Designing a nanobody against a RelE/ParE family toxin

A loop tryptophan is the most distinctive residue of this site on the target, a bacterial RelE/ParE family toxin from a type II toxin-antitoxin system. The site also takes in strand leucines and charged helical residues.

Target sequence: MFAVVFTRQAKEDLRRLDKPIAQRVLNKIRWLAENISNITPQPLTGPWQGVYKLRVGPYRVLYTLQTQEQQITILLIRHRSEVYKT

Starting nanobody: QVQLVESGGRLVQTGGSLRLSCAASGDIHSILSMGWFRQAPGKEREFVAAINRYSGSTYYADSVAGRFTISRDNAKNTVALQMNSLKPEDTAIYYCAAHRIDNLGGDYEYWGQGTQVTVSS

This is the structural model for those sequences.
């Protein structure tokens, strides 16, 4: 099971969510940590190489993996409309 | 705010090696990736290499793959570019650049002053 670490920005993003949405996001992140060894995450492209996304309803959780440390680092939690505007 | 300071640029002969260094200071926890760009006279600035500060993943332009190696030292907040088998076409001003975590589609936002690399034939 991978350990989960949040960046400062990800913690701020989580705090800004409504409580029920934040709990749903946290539950899905826990699922990711339990299951990451059994899935092949889809990477982002272009300047975001090395970053992956996790879908939670209309939200996206962007993260990186440190496989040797068995760690997931949560970078951002943003609405899909913010992710695709770039 | 983040400040980037490059060092190590100089004149070297074709086939030689050179190591560039970039030190970051300020709000370093806001940085996702650091990298190097270069600009030769009369040409557009081009990407050289980048490293993800969290995962350690690296990415190289085709023109430098296999010759250049980017590395990081998170304890010192530095990134280095080891340049081997240098060619005259590698002559350029090399810029350190940083990309923010929260800039979802933007270009690199922070830039150093540049350091001149000249490769003589």
């Amino acid at each position: 099971m991978f350990a989960v670490v949040f960046t400062r920005q990800a913690k701020e993003d989580l705090r800004r969510l409504d409580k029920p949405i934040a709990q749903r996001v946290l539950n899905k992140i826990r699922w990711l940590a339990e299951n990451i060894s059994n899935i092949t995450p889809q990477p982002l492209t272009g300047p975001w190489q090395g970053v992956y996304k996790l879908r939670v309803g209309p939200y996206r959780v962007l993260y990186t993996l440190q496989t040797q440390e068995q760690q997931i680092t949560i970078l951002l939690i943003r609405h899909r409309s913010e992710v695709y505007k770039t | 705010q983040v400040q980037l300071v490059e060092s190590g640029g100089r004149l070297v002969q074709t086939g030689g090696s050179l190591r560039l260094s970039c030190a970051a200071s300020g709000d370093i926890h806001s940085i996702l990736s650091m990298g190097w760009f270069r600009q030769a006279p009369g040409k557009e600035r081009e990407f050289v290499a980048a490293i993800n500060r969290y995962s350690g993943s690296t990415y190289y332009a085709d023109s430098v793959a296999g010759r250049f190696t980017i590395s990081r030292d998170n304890a010192k907040n530095t990134v280095a570019l080891q340049m081997n088998s240098l060619k005259p076409e590698d002559t350029a001003i090399y810029y350190c650049a940083a990309h923010r975590i929260d800039n979802l589609g933007g270009d690199y936002e922070y830039w150093g002053q540049g350091t001149q690399v000249t490769v003589s034939s």

Every complex here is a computed model, and every binding outcome is a prediction drawn from it, not a measurement. Numbering runs sequentially along each chain, without an antibody scheme.

At the start, the target's tryptophan, W48, meets binder L32 from CDR1 and L104 from CDR3. Binder Y54 and I101 lie against the target's strands, and binder D27 forms a salt bridge with target R8. Each design modifies the running best, and its substitutions carry forward only if it improves the prediction.

1. The sequence containing H29E is predicted to bind the target more tightly. In CDR1, histidine has no stable contact, whereas glutamate just reaches target R8; binder I101 also gains packing against target T7. A negative charge near the arginine plausibly helps, even with so little direct contact. H29E carries forward.

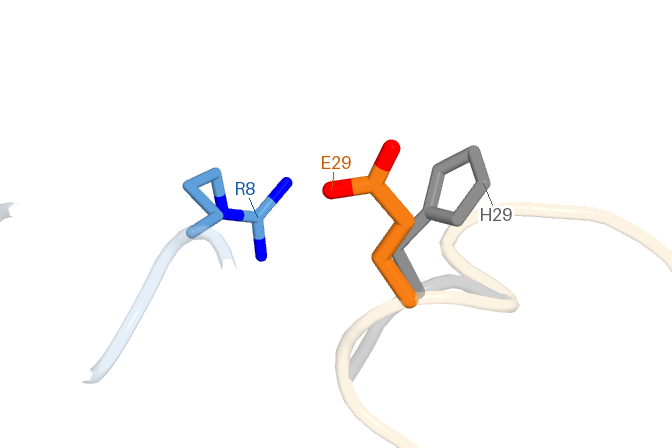
H29E beside target R8, with the old side chain gray, the new one orange and target residues blue. Only one of the repeated predictions is pictured each time, with dashes for its possible hydrogen bonds; the text follows the consensus of the predictions, so the two can differ.

2. For S57G, predicted affinity shows no real departure from the running best. This CDR2 serine only grazes target Q49 and G50, and glycine still grazes Q49. The hydroxyl appears to contribute little here, and S57 stays.

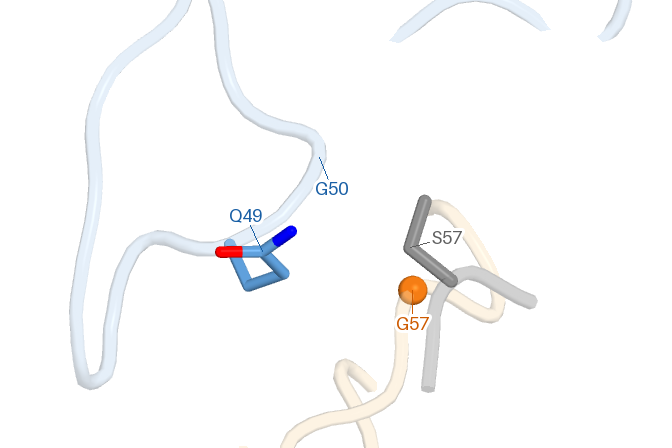
S57G with target Q49 and G50.

3. Once S30W is made, the modelled interaction with the target is undermined. The CDR1 serine lightly touches target R8, and with tryptophan the binder has no reliable placement. The large ring may be hard to accommodate, but there are no new contacts to confirm this.

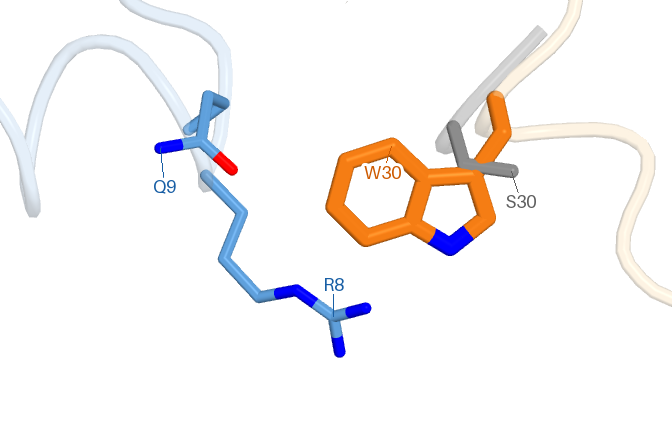
S30W near target R8 and Q9.

4. The sequence containing L32N is expected to bind more tightly. Leucine in CDR1 rests against target W48, V51 and L75; asparagine keeps W48 and hydrogen-bonds to the backbone of target P47. Binder S33 also bonds to that backbone, and binder H99 and Y108 close against the proline, although L104 loses its packing with W48. Trading hydrophobic contact for a directed bond seems to seat the binder better on this loop. L32N is kept.

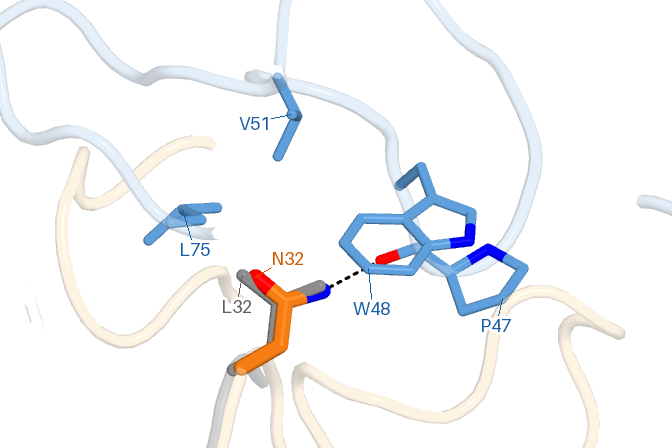
L32N among target P47, W48, V51 and L75.

5. For D27H/R100K, predicted affinity declines from the running best. Histidine in CDR1 loses the salt bridge to target R8 and finds no lasting replacement. In CDR3, lysine skims target W48 just as arginine does. The lost charge pair is the likelier cause, though this design does not separate the two substitutions.

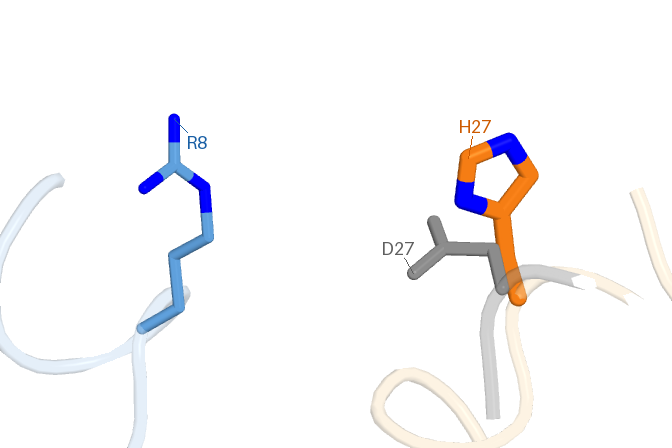
D27H beside target R8.

6. Once I101R is made, the computed interaction is severely undermined. This CDR3 isoleucine fits against target T7, Q9, L75 and L76, and the arginine variant yields no trustworthy pose. The two leucines offer a nonpolar surface, which probably cannot compensate a charged group for the water it must shed.

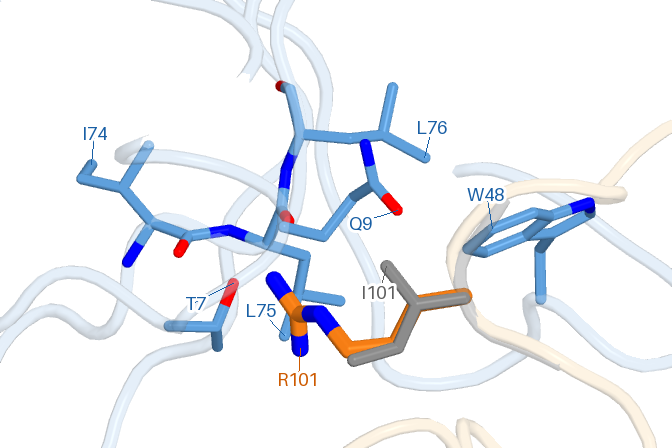
I101R overlaid on the earlier pose, with target T7, Q9, L75 and L76.

7. The sequence containing S57Q/L104Q is predicted to bind more loosely. In CDR2, Q57 gains packing against target G50. In CDR3, leucine contacts target L76, R78 and E82, while glutamine retains only E82, adding a hydrogen bond to its backbone. The new contacts may not repay the lost nonpolar packing, but either substitution could be responsible.

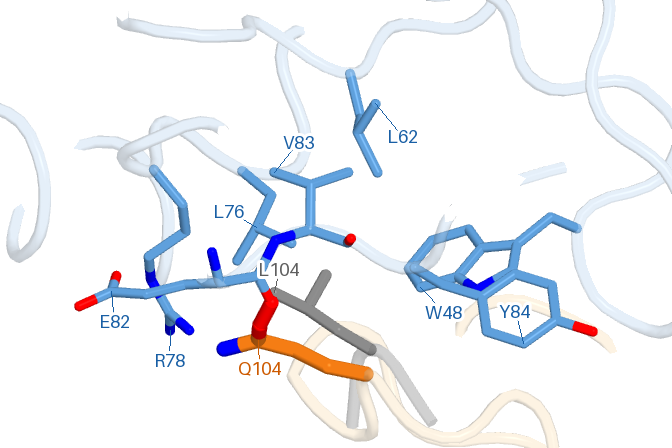
L104Q with target L76, R78, E82 and their neighbours.

8. For S55R, predicted affinity falls far below the running best. The small CDR2 serine sits against target T64 on a strand, and with arginine the complex cannot be modelled with confidence. A reasonable inference is that there is too little room for a long side chain.

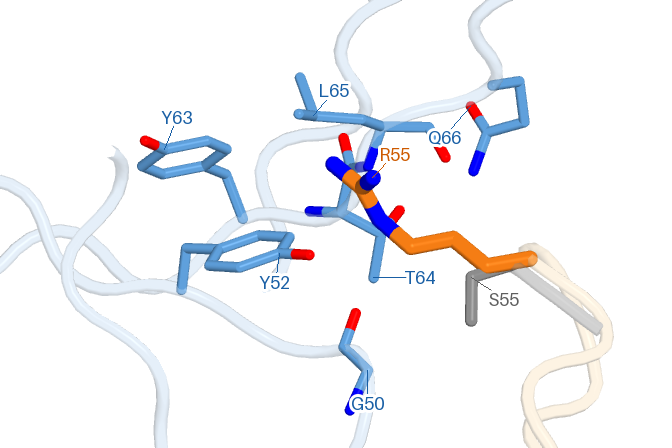
S55R overlaid on the earlier pose, near target G50, T64 and Q66.

9. Once D27S is made, the modelled interaction is weakened. Serine gives up the CDR1 salt bridge with target R8 and makes no steady contact of its own. Because this substitution comes alone, it supports the reading of design 5: the acidic side chain appears to matter.

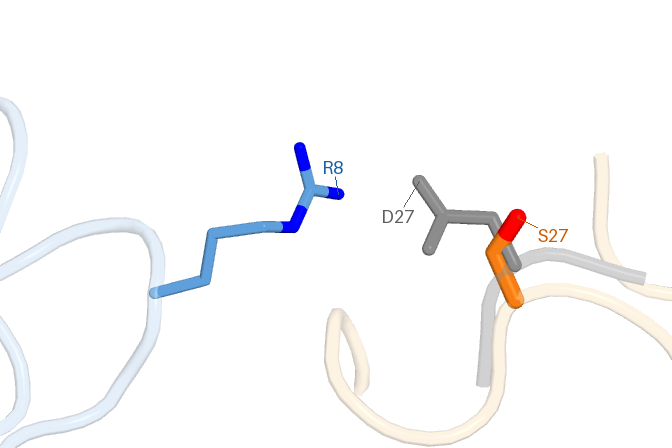
D27S beside target R8.

10. The sequence containing Y59K is expected to bind about as tightly as the running best. The CDR2 tyrosine leans on target Q49, which lysine scarcely reaches. That ring contact therefore seems dispensable, but with no gain, Y59 stays.

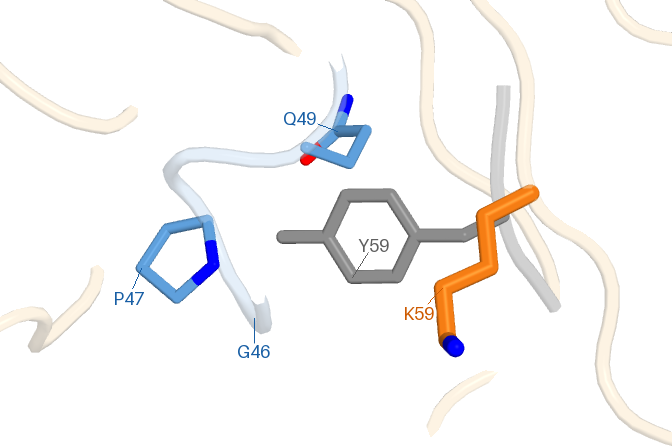
Y59K with target G46, P47 and Q49.

11. For Y54N, computed affinity declines steeply. This CDR2 tyrosine spreads over target T7, T64, T73 and L75, and its backbone hydrogen-bonds to target Q66. The asparagine variant has no dependable pose. A short polar side chain presumably cannot cover the surface that the aromatic ring does.

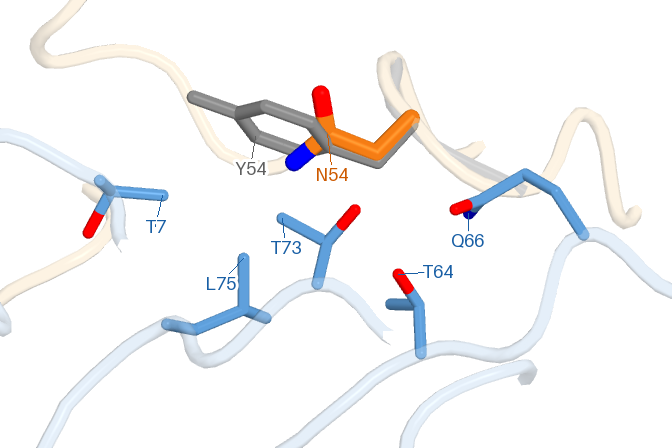
Y54N overlaid on the earlier pose, with target T7, T64, Q66, T73 and L75.

12. Once S30R/N52D is made, the predicted interaction is greatly undermined. Beforehand, S30 in CDR1 brushes target R8, and N52 in CDR2 brushes target Q49, V51 and T64; afterwards, the binder's placement is uncertain. Arginine might repel R8, or aspartate might bury an unpaired charge, but these faint contacts do not settle the cause.

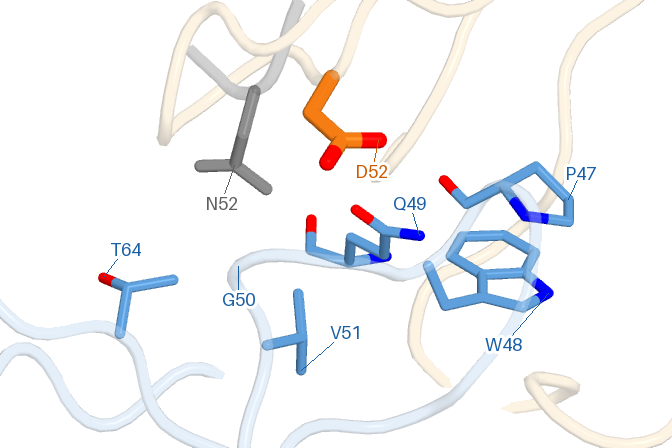
N52D near target Q49, V51 and T64.

13. The sequence containing N32S/L104I is predicted to bind more loosely. Serine in CDR1 loses both the bond to target P47 and the packing against W48. Binder S33, H99 and Y108 also let go of P47, although Y59 picks it up. In CDR3, position 104 shifts from target L76, R78 and E82 to W48, L62 and L75. Losing the contacts gained in design 4 is a plausible cause, though neither substitution is isolated.

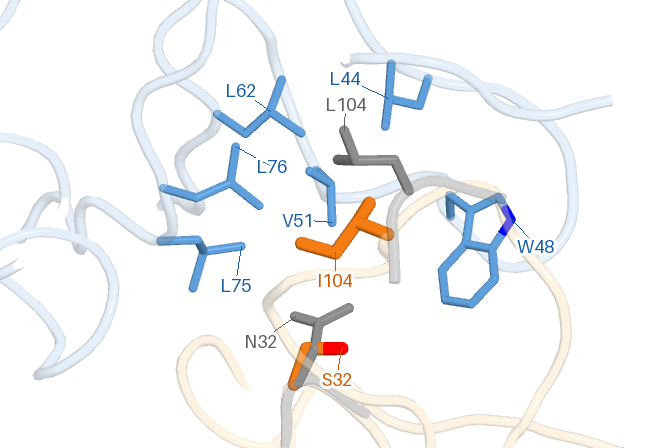
N32S/L104I with the old binder overlaid on the new pose, near target W48, L62 and L75.

14. For I101K, predicted affinity drops sharply from the running best. Isoleucine's CDR3 contacts with target T7, Q9, L75 and L76 give way to a complex with no reliable arrangement. Lysine thus echoes arginine, suggesting that this partly hydrophobic patch disfavors long, positively charged side chains.

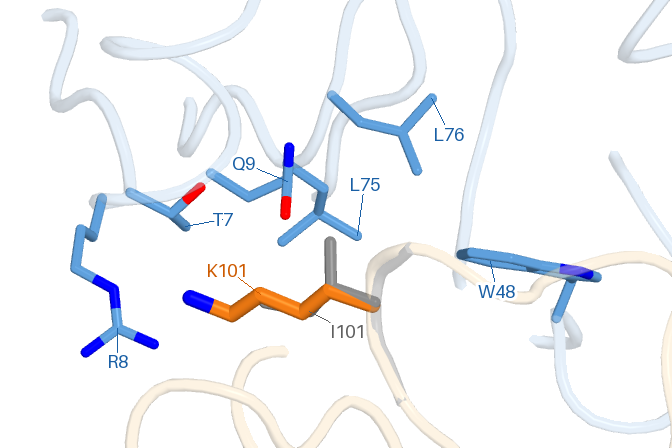
I101K overlaid on the earlier pose, with target T7, Q9, L75 and L76.

15. Once S55Y is made, the modelled interaction is badly weakened. The CDR2 serine lies against target T64, while the tyrosine variant cannot be placed with confidence. Tyrosine and arginine differ in chemistry but share bulk, so crowding is the simplest explanation for both results.

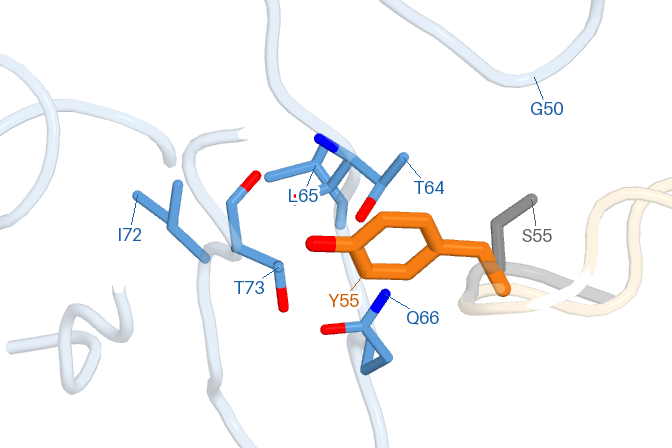
S55Y overlaid on the earlier pose, near target T64, Q66 and T73.

16. The sequence containing Y59S is expected to bind with roughly unchanged tightness. In CDR2, ring packing against target Q49 is replaced by hydrogen bonds to it from serine's backbone and side chain, and binder S57 also settles against Q49. New hydrogen bonds need not bring a gain, perhaps because they replace bonds to water. Y59 again stays.

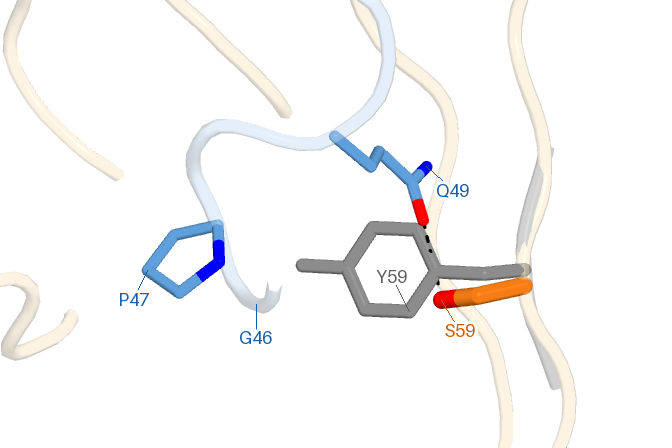
Y59S with target G46, P47 and Q49.

17. For Y59L/I101L, predicted affinity improves over the running best. In CDR2, L59 keeps target Q49 and adds G46. In CDR3, L101 keeps target L75 and L76 while exchanging T7 and Q9 for W48. Elsewhere, binder E29 packs against target R8, binder S33 packs against target P47, and binder N52 bonds to the P47 backbone. Binder Y54 and D102 lose packing with target T73 and Q9, respectively. Leucine's different branching may suit the surface by the tryptophan, but credit belongs to the pair, and both carry forward.

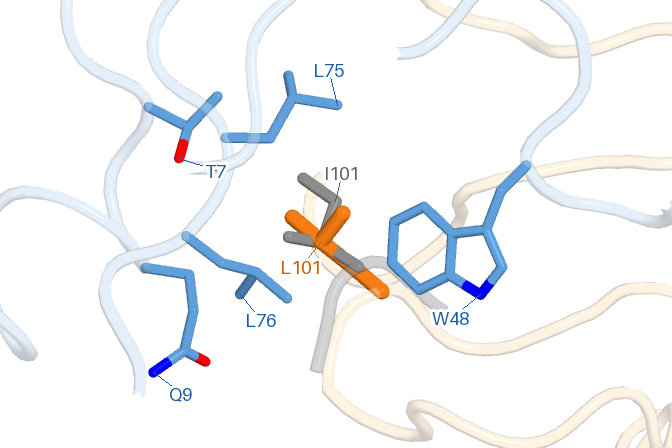
I101L among target T7, Q9, W48, L75 and L76.

18. Once L101V/G105P is made, the computed interaction is severely undermined. In CDR3, L101 lies against target W48, L75 and L76, and G105 skims target P47, W48 and T86. The variant gives no credible pose. Valine may be too short, or proline may forbid a backbone shape that glycine allows; the two effects cannot be separated.

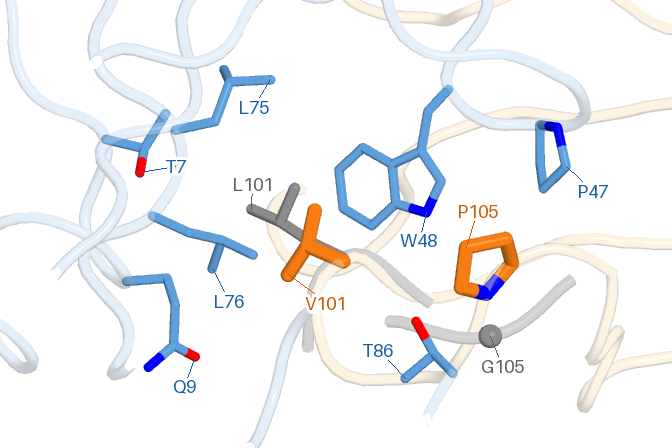
L101V/G105P overlaid on the earlier pose, with target P47, W48, L75, L76 and T86.

19. The sequence containing T58A/L104I is predicted to bind more tightly. Position 58 in CDR2 only grazes target Q49 with either side chain. In CDR3, isoleucine keeps leucine's current contacts with target W48, L76, R78, E82 and V83, but leaves T86, and its backbone hydrogen bond moves from T86 to W48. That bond may help, though neither substitution is tested alone. L104I also appears in design 13, so its companions evidently matter. Both substitutions are kept.

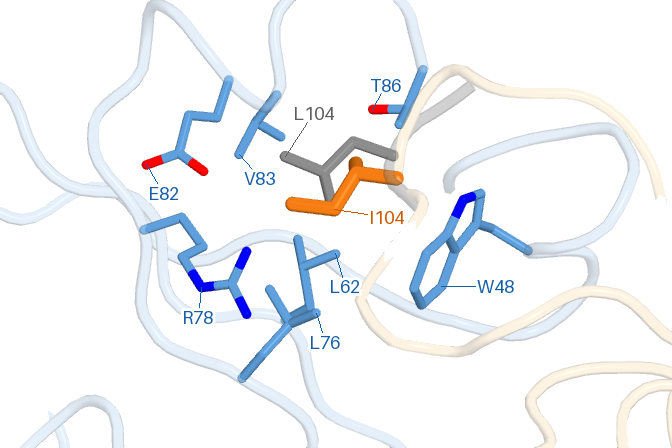
L104I among target W48, L76, R78, E82, V83 and T86.

The overall best is design 19, which carries H29E/L32N/T58A/Y59L/I101L/L104I. It is predicted to bind far better than the start, and its interface is modelled with confidence.

Final sequence: QVQLVESGGRLVQTGGSLRLSCAASGDIESINSMGWFRQAPGKEREFVAAINRYSGSALYADSVAGRFTISRDNAKNTVALQMNSLKPEDTAIYYCAAHRLDNIGGDYEYWGQGTQVTVSS

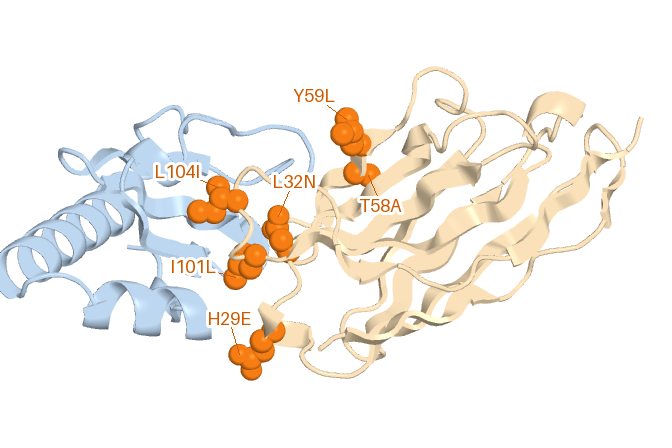
The whole final complex, with the target pale blue, the binder pale orange and side chains that differ from the start as orange spheres.

The predictions favor a binder that combines hydrogen bonding and nonpolar packing around target P47 and W48. Small polar side chains at binder N32, S33 and N52 bond to the P47 backbone, while binder H99 and Y108 rest against the proline. Branched aliphatic side chains at binder 101 and 104, leucine and isoleucine in the best combination, cover target W48 and the neighbouring strand leucines.

Beyond that loop, the predictions favor an aromatic ring at binder 54 over target T7 and L75, a small residue at binder 55, and acids at binder 27 and 29 facing target R8. Binder 59 accepts varied side chains, and 57 tolerates glycine.

The models argue against positive charge at binder 101, bulk at 30 or 55, replacing the ring at 54 with a short polar group, and removing the acid at 27. The substitutions N32S, N52D, L101V, L104Q and G105P also call for caution, although each is seen only alongside another change.